# Side-chain replacements in a nanobody modelled against a TetR family domain

The target was a protein from Actinomycetes containing the C-terminal domain of a TetR family transcriptional regulator.

Target sequence: MANLADFDSRPGQVRDALSRQHRDWLALIESELRHAVDAGEIAELDTGLVAFQIDAVLAAANTALRLGDEDAVDKVRRVVDGFLAPPR

The site was largely helical, with hydrophobic side chains bordered by charged ones. The binder was a 120-residue nanobody that met it through all three complementarity-determining regions (CDRs).

Starting binder sequence: QVQLQESGGGLVQPGGSLRLSCAASGSTVLFLYAGWYRQAPGKQREQVATITGPGDTDYADSVKGRFTISRDNAKNTVYLQMNSLKPEDTAVYYCNALLLTRSGVEPESWGQGTQVTVSS

The predicted pose of the binder on its target:
Amino acid sequence: MANLADFDSRPGQVRDALSRQHRDWLALIESELRHAVDAGEIAELDTGLVAFQIDAVLAAANTALRLGDEDAVDKVRRVVDGFLAPPR
Amino acid sequence: QVQLQESGGGLVQPGGSLRLSCAASGSTVLFLYAGWYRQAPGKQREQVATITGPGDTDYADSVKGRFTISRDNAKNTVYLQMNSLKPEDTAVYYCNALLLTRSGVEPESWGQGTQVTVSS
């Protein structure tokens, strides 16, 4: 027998919070990339696409870390560095 | 150049608590990844807790339910809250981070370590 208190902890509410958290994270990455591009610190790039790529690489690294891959963090650094080019 | 500095270690009785801090010096940064590792004398360094991306956390089985990793990007700091400490938690604790800055991704960075000793 469920009561109203159980509705406050249901998976739908958790999923919605996680979705907002993820969107906020992507927006933060994109904002930092956009600022760096606008300041001439890195070359022009599709900030939305690169933010997606960085997030995807981090998700893969999270899995690798859970499996004990000690090289996962360095792999992220190298891959993301490859997404970012110095200004012309 | 960003550097990491651990603090908060010390001597504590079994069952006690400590909070470790890992502060990144320098400009404003975004932690893409941060982790706490520990090394006891004569043992290999082991992963204790990690936080990646939007806030995905993971813990070694030996610390689940007792330790909590958190991150405050605005303060350039990662924390490890350590509760219900046991003698087997005695080790030097290191933080490790991968940072996105305006100039790109900084090289993987490690702190100098902070000693945690759990003894009656």

Residues were numbered sequentially along each chain, not by an antibody scheme. All structures and effects came from computation rather than experiment. Each mutant was made from, and compared with, the best design so far, called the incumbent. Replacements were always in the binder.

## 1. Pro107 to Arg

Pro107 in CDR3 grazed the target's Arg77. Against the starting design, the predicted binding outcome was a wash. Arg107 also only grazed Arg77, and although binder Val105 gained a backbone hydrogen bond to target Asp81, the replacement was not kept.

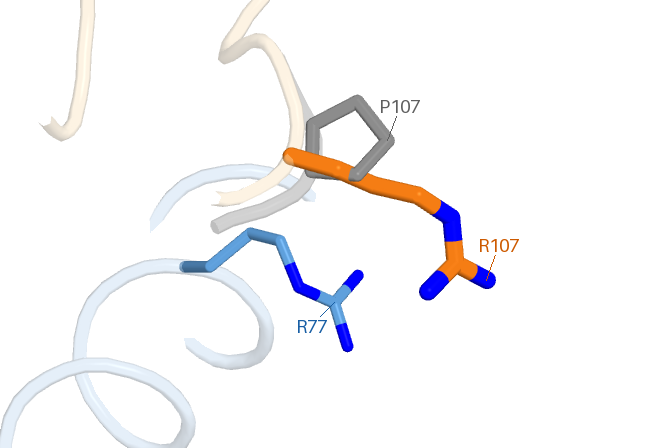
Pro107 to Arg beside target Arg77, with the old side chain gray, the new one orange and target residues blue. Each close-up shows one of several predicted models, with close polar atoms joined by dashes; the text goes by what most predictions agree on, which may be fewer bonds.

## 2. Pro107 to Arg and Glu108 to Leu

The same replacement was paired with one at Glu108, which packed against target Val73. In predicted binding, the advantage went to the mutant, which became the incumbent. Leu108 made no steady contact, but Arg107 now packed against target Val73 and Arg77, and binder Val105 against target Asp81. Since Arg107 alone had tied, the gain required Leu108, perhaps because removing the neighboring acid let the arginine settle onto the helix.

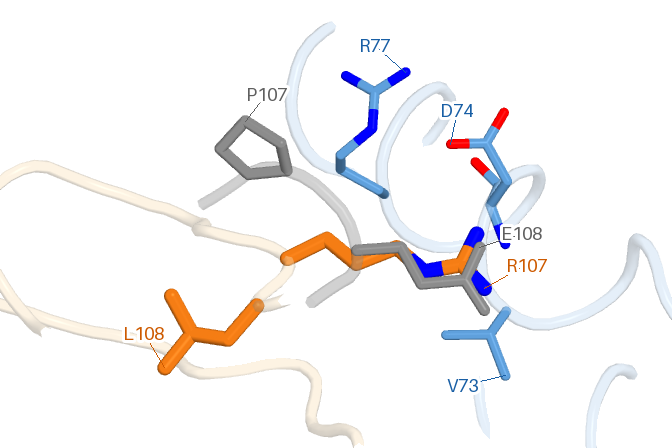
Pro107 to Arg and Glu108 to Leu, with target Val73, Asp74 and Arg77.

## 3. Tyr33 to Gln and Leu100 to Val

Tyr33 in CDR1 rested on target Leu65 and Val73, and Leu100 in CDR3 on target Glu32 and Leu33. Predicted binding deteriorated sharply, and the incumbent stood. No reliable complex emerged. Both replacements reduced hydrophobic bulk, which may have left these patches poorly covered, but their effects could not be separated.

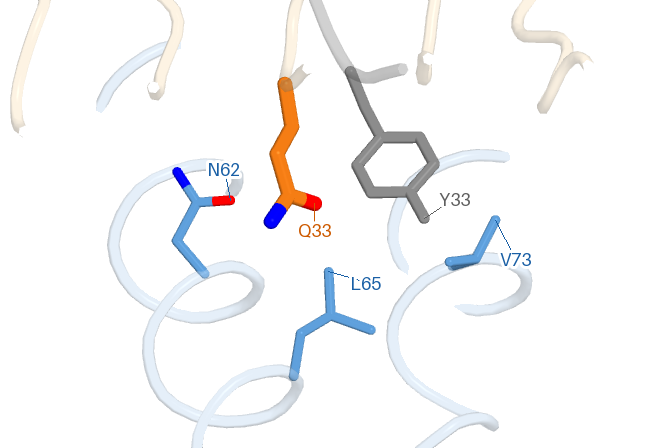
Tyr33 to Gln, with target Asn62, Leu65 and Val73.

## 4. Leu100 to Tyr and Arg102 to Trp

Leu100 lay against target Glu32 and Leu33, while Arg102 in CDR3 brushed His35, Ala36 and Glu41. The mutant showed greatly reduced predicted binding and was discarded. Its position on the target was uncertain. Two large aromatic rings may have been too much for a loop lying along this helix.

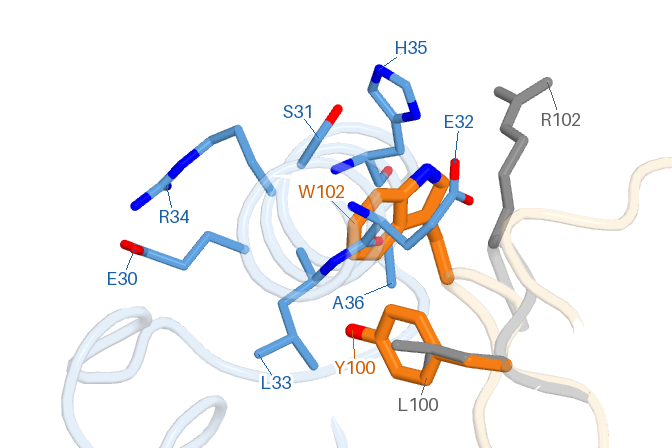
Leu100 to Tyr and Arg102 to Trp, overlaid on the incumbent's pose, with target Glu32, Leu33, His35 and Ala36.

## 5. Arg102 to Ile and Val105 to Ile

Arg102 lightly touched target His35, Ala36 and Glu41, and Val105 in CDR3 packed against Arg77, Val80 and Asp81. The predicted binding outcome was a large loss, leaving the incumbent in place. The mutant could not be placed with confidence. Losing a positive charge near Glu41 or crowding position 105 could each have contributed.

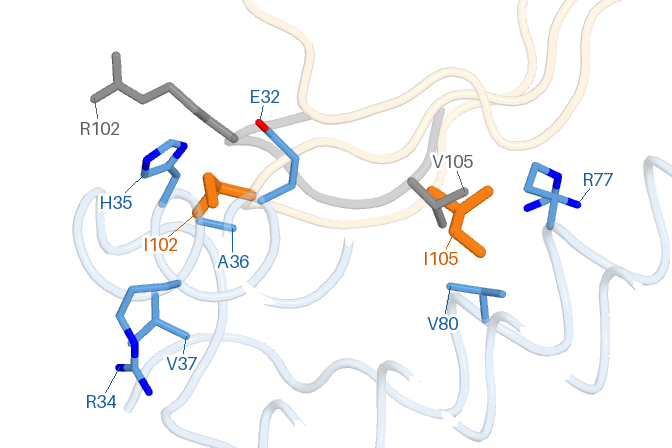
Arg102 to Ile and Val105 to Ile, overlaid on the incumbent's pose, with target His35, Ala36, Arg77 and Val80.

## 6. Leu30 to Ala and Phe31 to Tyr

In CDR1, Leu30 nestled among target Trp25, Leu28, Ile29 and Glu32, while Phe31 grazed Trp25. Predicted binding favored the incumbent by a wide margin. No dependable pose was found. Alanine would cover little of that hydrophobic patch, although the added tyrosine hydroxyl could also have mattered.

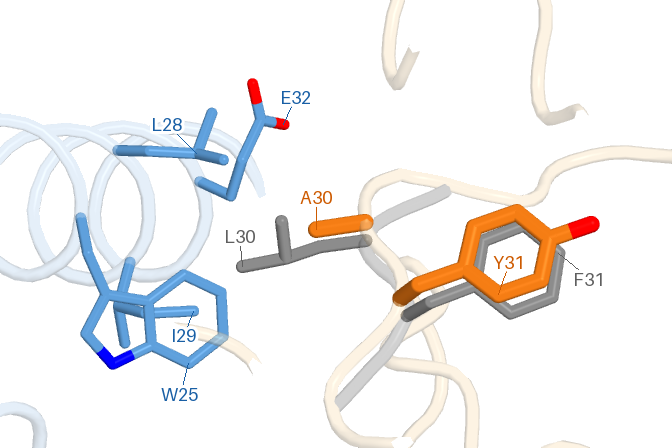
Leu30 to Ala and Phe31 to Tyr, with target Trp25, Leu28, Ile29 and Glu32.

## 7. Leu30 to Thr and Pro54 to Arg

Leu30 occupied the same patch, and Pro54 in CDR2 lay against target Trp25. Predicted binding fell steeply, so neither replacement was kept. The binding mode was again unresolved. Both replacements put polar groups where nonpolar ones had met Trp25, a plausible cost that could not be assigned to either alone.

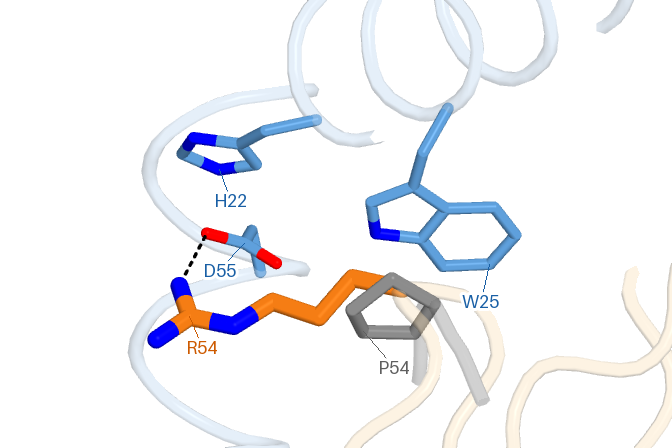
Pro54 to Arg, with target His22, Trp25 and Asp55.

## 8. Asp56 to Gly and Thr101 to Ser

Asp56 in CDR2 skimmed target Asn62, and Thr101 in CDR3 skimmed Glu32 and Ala36. The mutant showed essentially unchanged predicted binding and was not adopted. The smaller residues kept the same faint contacts, suggesting that the original side chains had contributed little.

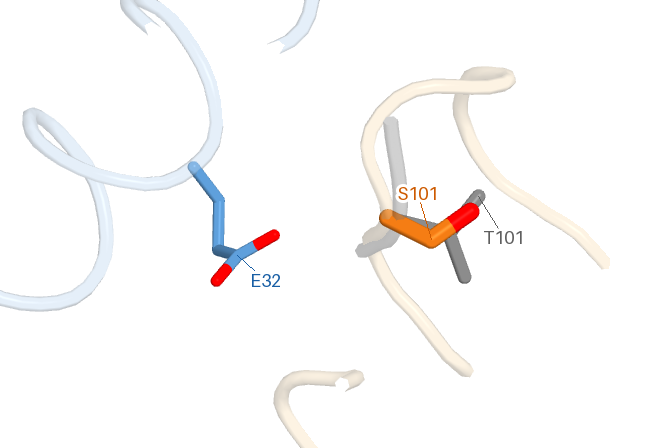
Thr101 to Ser beside target Glu32.

## 9. Asp56 to Asn and Leu98 to Ile

Asp56 had marginal contact with target Asn62, whereas Leu98 in CDR3 packed against Val73, Val76 and Arg77. The predicted binding outcome was a heavy loss, and the incumbent remained. Asn56 stayed marginal, and binder Thr52 gained a hydrogen bond to Asn62. However, Ile98 lost Arg77, and binder Val105 lost its packing against Asp81. Isoleucine branches nearer the backbone and may have shifted CDR3, though it was not tested alone.

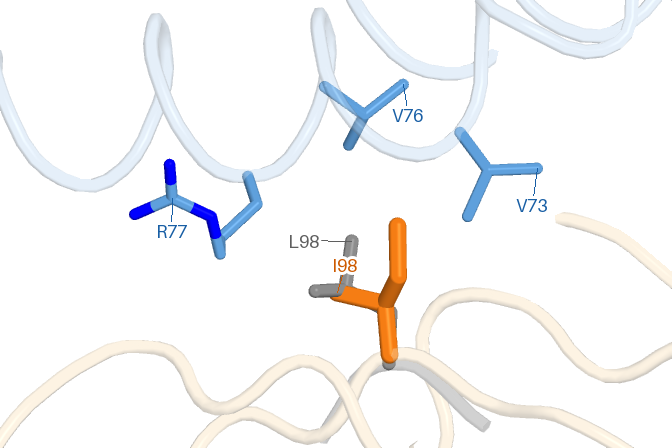
Leu98 to Ile, with target Val73, Val76 and Arg77.

## 10. Asp58 to Arg

Asp58 in CDR2 packed against target Arg66, with which it had formed a salt bridge in the starting design. In predicted binding, mutant and incumbent tied, so aspartate stayed. Arg58 packed against target Leu65 and Arg66, and binder Asp56 gained a hydrogen bond to Asn62. These additions may have offset the repulsion between the two arginines.

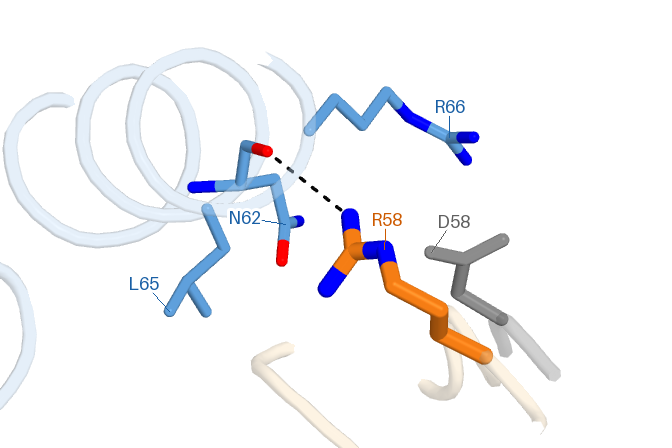
Asp58 to Arg, with target Asn62, Leu65 and Arg66.

## 11. Thr57 to Ile

Thr57 in CDR2 made a backbone hydrogen bond to target Arg66. Predicted binding held steady, and the incumbent was retained. Ile57 lost the bond and only brushed Arg66. New packing of binder Pro54 against target Gln21, and of framework Arg71 against target Trp25, possibly compensated.

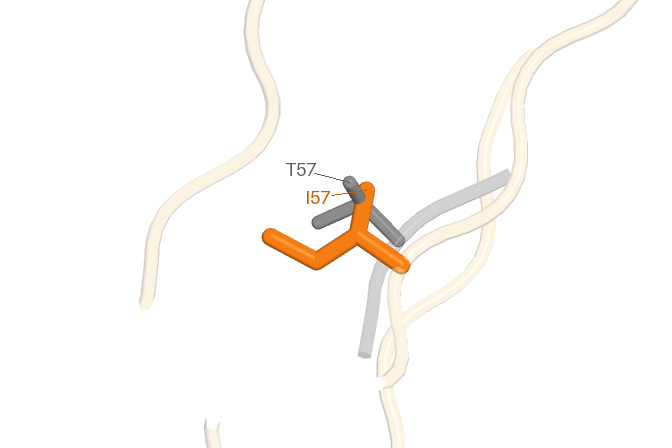
Thr57 to Ile, with no target residue close enough to be drawn.

## 12. Leu30 to Trp and Pro54 to Tyr

Leu30 contacted target Trp25, Leu28, Ile29 and Glu32, and Pro54 also rested on Trp25. The mutant showed far weaker predicted binding and was dropped. No trustworthy arrangement was obtained. Two bulky rings may have crowded Trp25, and removing proline could also have loosened the CDR2 turn.

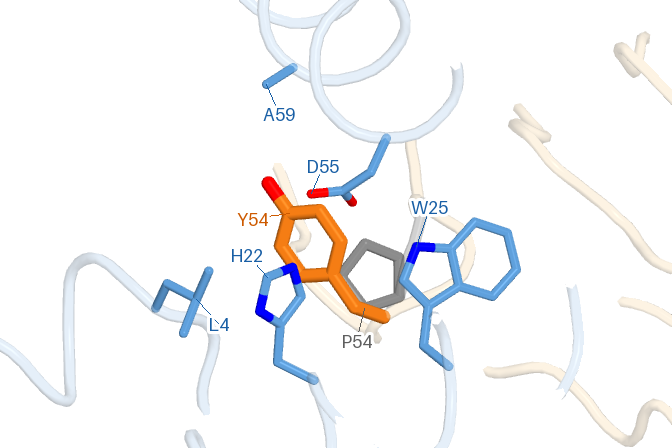
Pro54 to Tyr, with target His22, Trp25, Asp55 and Ala59.

## 13. Val105 to Pro

Val105 packed against target Arg77, Val80 and Asp81. The predicted binding outcome was a gain, making this mutant the incumbent. Pro105 kept all three partners, and binder Arg102 now packed against target Ala36. Proline restricts the backbone while remaining compact and nonpolar, so it may have held CDR3 in a suitable shape.

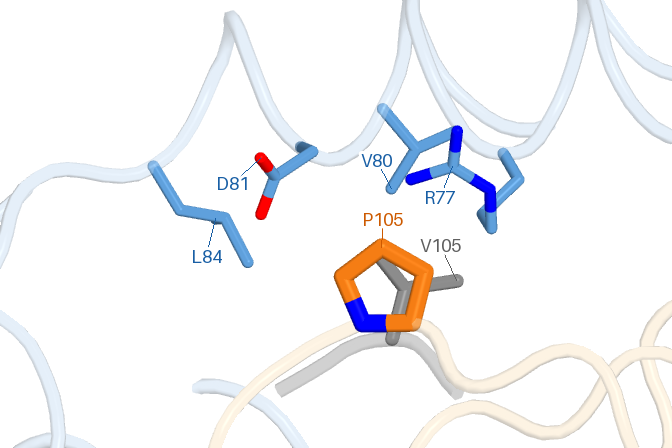
Val105 to Pro, with target Arg77, Val80, Asp81 and Leu84.

## 14. Leu30 to Phe

In the new incumbent, Leu30 packed against target Trp25, Leu28 and Ile29. Predicted binding strongly favored the incumbent. Phe30 kept these partners and added Glu32, so the contacts did not explain the loss. The patch probably suited leucine's size and shape specifically, which would also fit the paired mutants carrying Ala, Thr or Trp here.

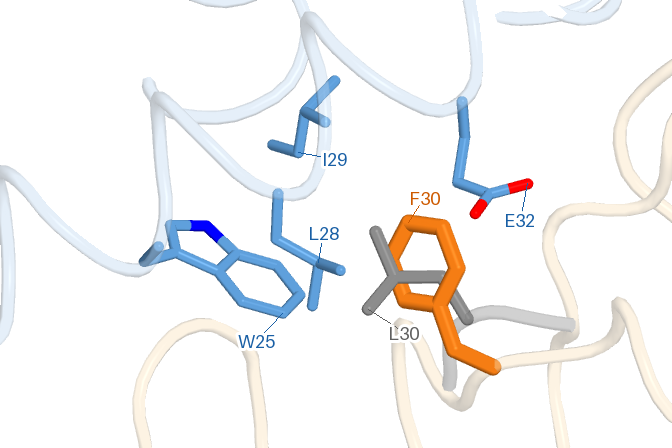
Leu30 to Phe, with target Trp25, Leu28, Ile29 and Glu32.

## 15. Arg102 to Lys and Gly104 to Met

Arg102 packed against target His35 and Ala36, and Gly104 in CDR3 grazed Leu84. Predicted binding deteriorated, and neither replacement was carried forward. Lys102 only brushed Ala36 and Glu41, and Met104 only brushed Asp81 and Leu84, although binder Asp58 regained its salt bridge with Arg66. Looser packing at position 102 or the loss of glycine's backbone freedom could have been responsible.

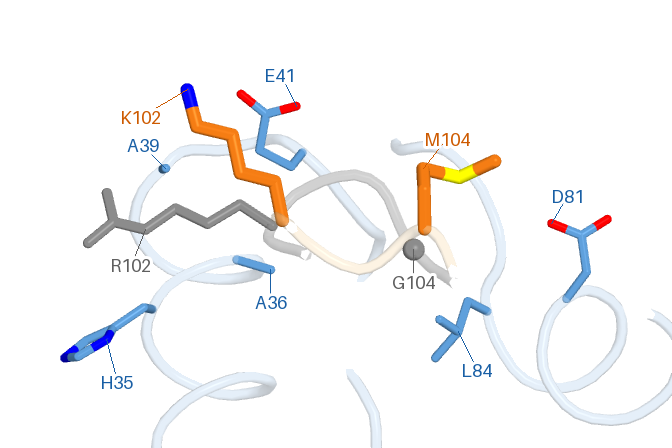
Arg102 to Lys and Gly104 to Met, with target His35, Ala36, Glu41, Asp81 and Leu84.

## 16. Thr28 to Lys and Thr52 to Ile

Thr28 in CDR1 barely reached target Glu32, and Thr52 in CDR2 packed against Leu58 and Asn62. The mutant showed improved predicted binding and became the incumbent. Lys28 formed a salt bridge with Glu32, Ile52 extended the packing to target Ala61, and binder Asp56 settled against Asn62. Both charge pairing and fuller hydrophobic coverage plausibly helped, but neither was isolated.

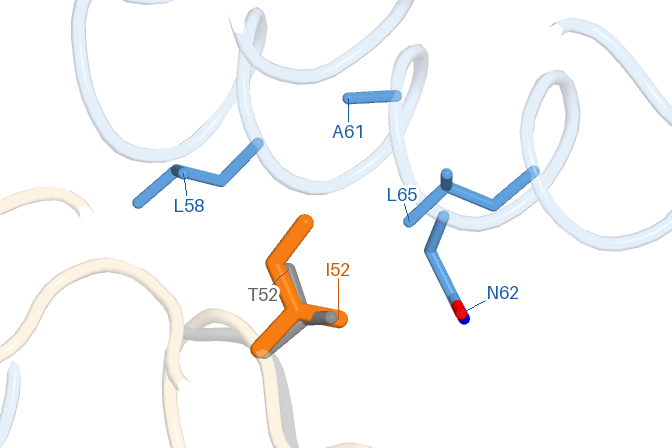
Thr52 to Ile, with target Leu58, Ala61, Asn62 and Leu65.

## The best design and the target's preferences

The best design carried Thr28 to Lys, Thr52 to Ile, Val105 to Pro, Pro107 to Arg and Glu108 to Leu. Its interface was modelled confidently, and its predicted binding was far better than that of the starting design.

Final binder sequence: QVQLQESGGGLVQPGGSLRLSCAASGSKVLFLYAGWYRQAPGKQREQVATIIGPGDTDYADSVKGRFTISRDNAKNTVYLQMNSLKPEDTAVYYCNALLLTRSGPERLSWGQGTQVTVSS

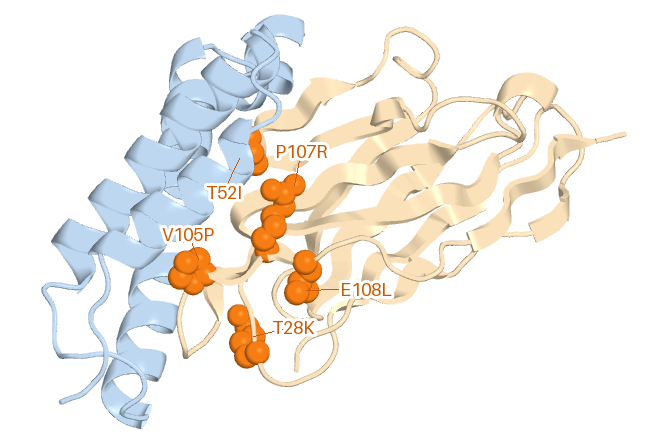
The final complex, with the target pale blue, the binder pale orange and side chains differing from the start as orange spheres.

The predictions favored closely fitted nonpolar side chains at the center of the interface. Binder Leu30, Leu32 and Pro54 surrounded target Trp25, and Ile52 covered target Leu58 and Ala61. Binder Tyr33 lay against Leu65 and Val73, and Leu98 against Val73, Val76 and Arg77. In CDR3, the predictions preferred a compact, rigid proline at position 105, and Arg107 when accompanied by Leu108.

At the edge, the favored design placed Lys28 opposite target Glu32 and kept Arg102 beside Ala36 and Glu41. Binder positions 56, 57, 58 and 101 each tolerated a replacement without predicted benefit.

The clearest change to avoid was swapping Leu30 for an aromatic ring. Mutants altering binder Tyr33, Pro54, Leu98, Leu100 or Arg102 also fared poorly, though always alongside a second replacement. Overall, the predictions favored matched shape over added bulk.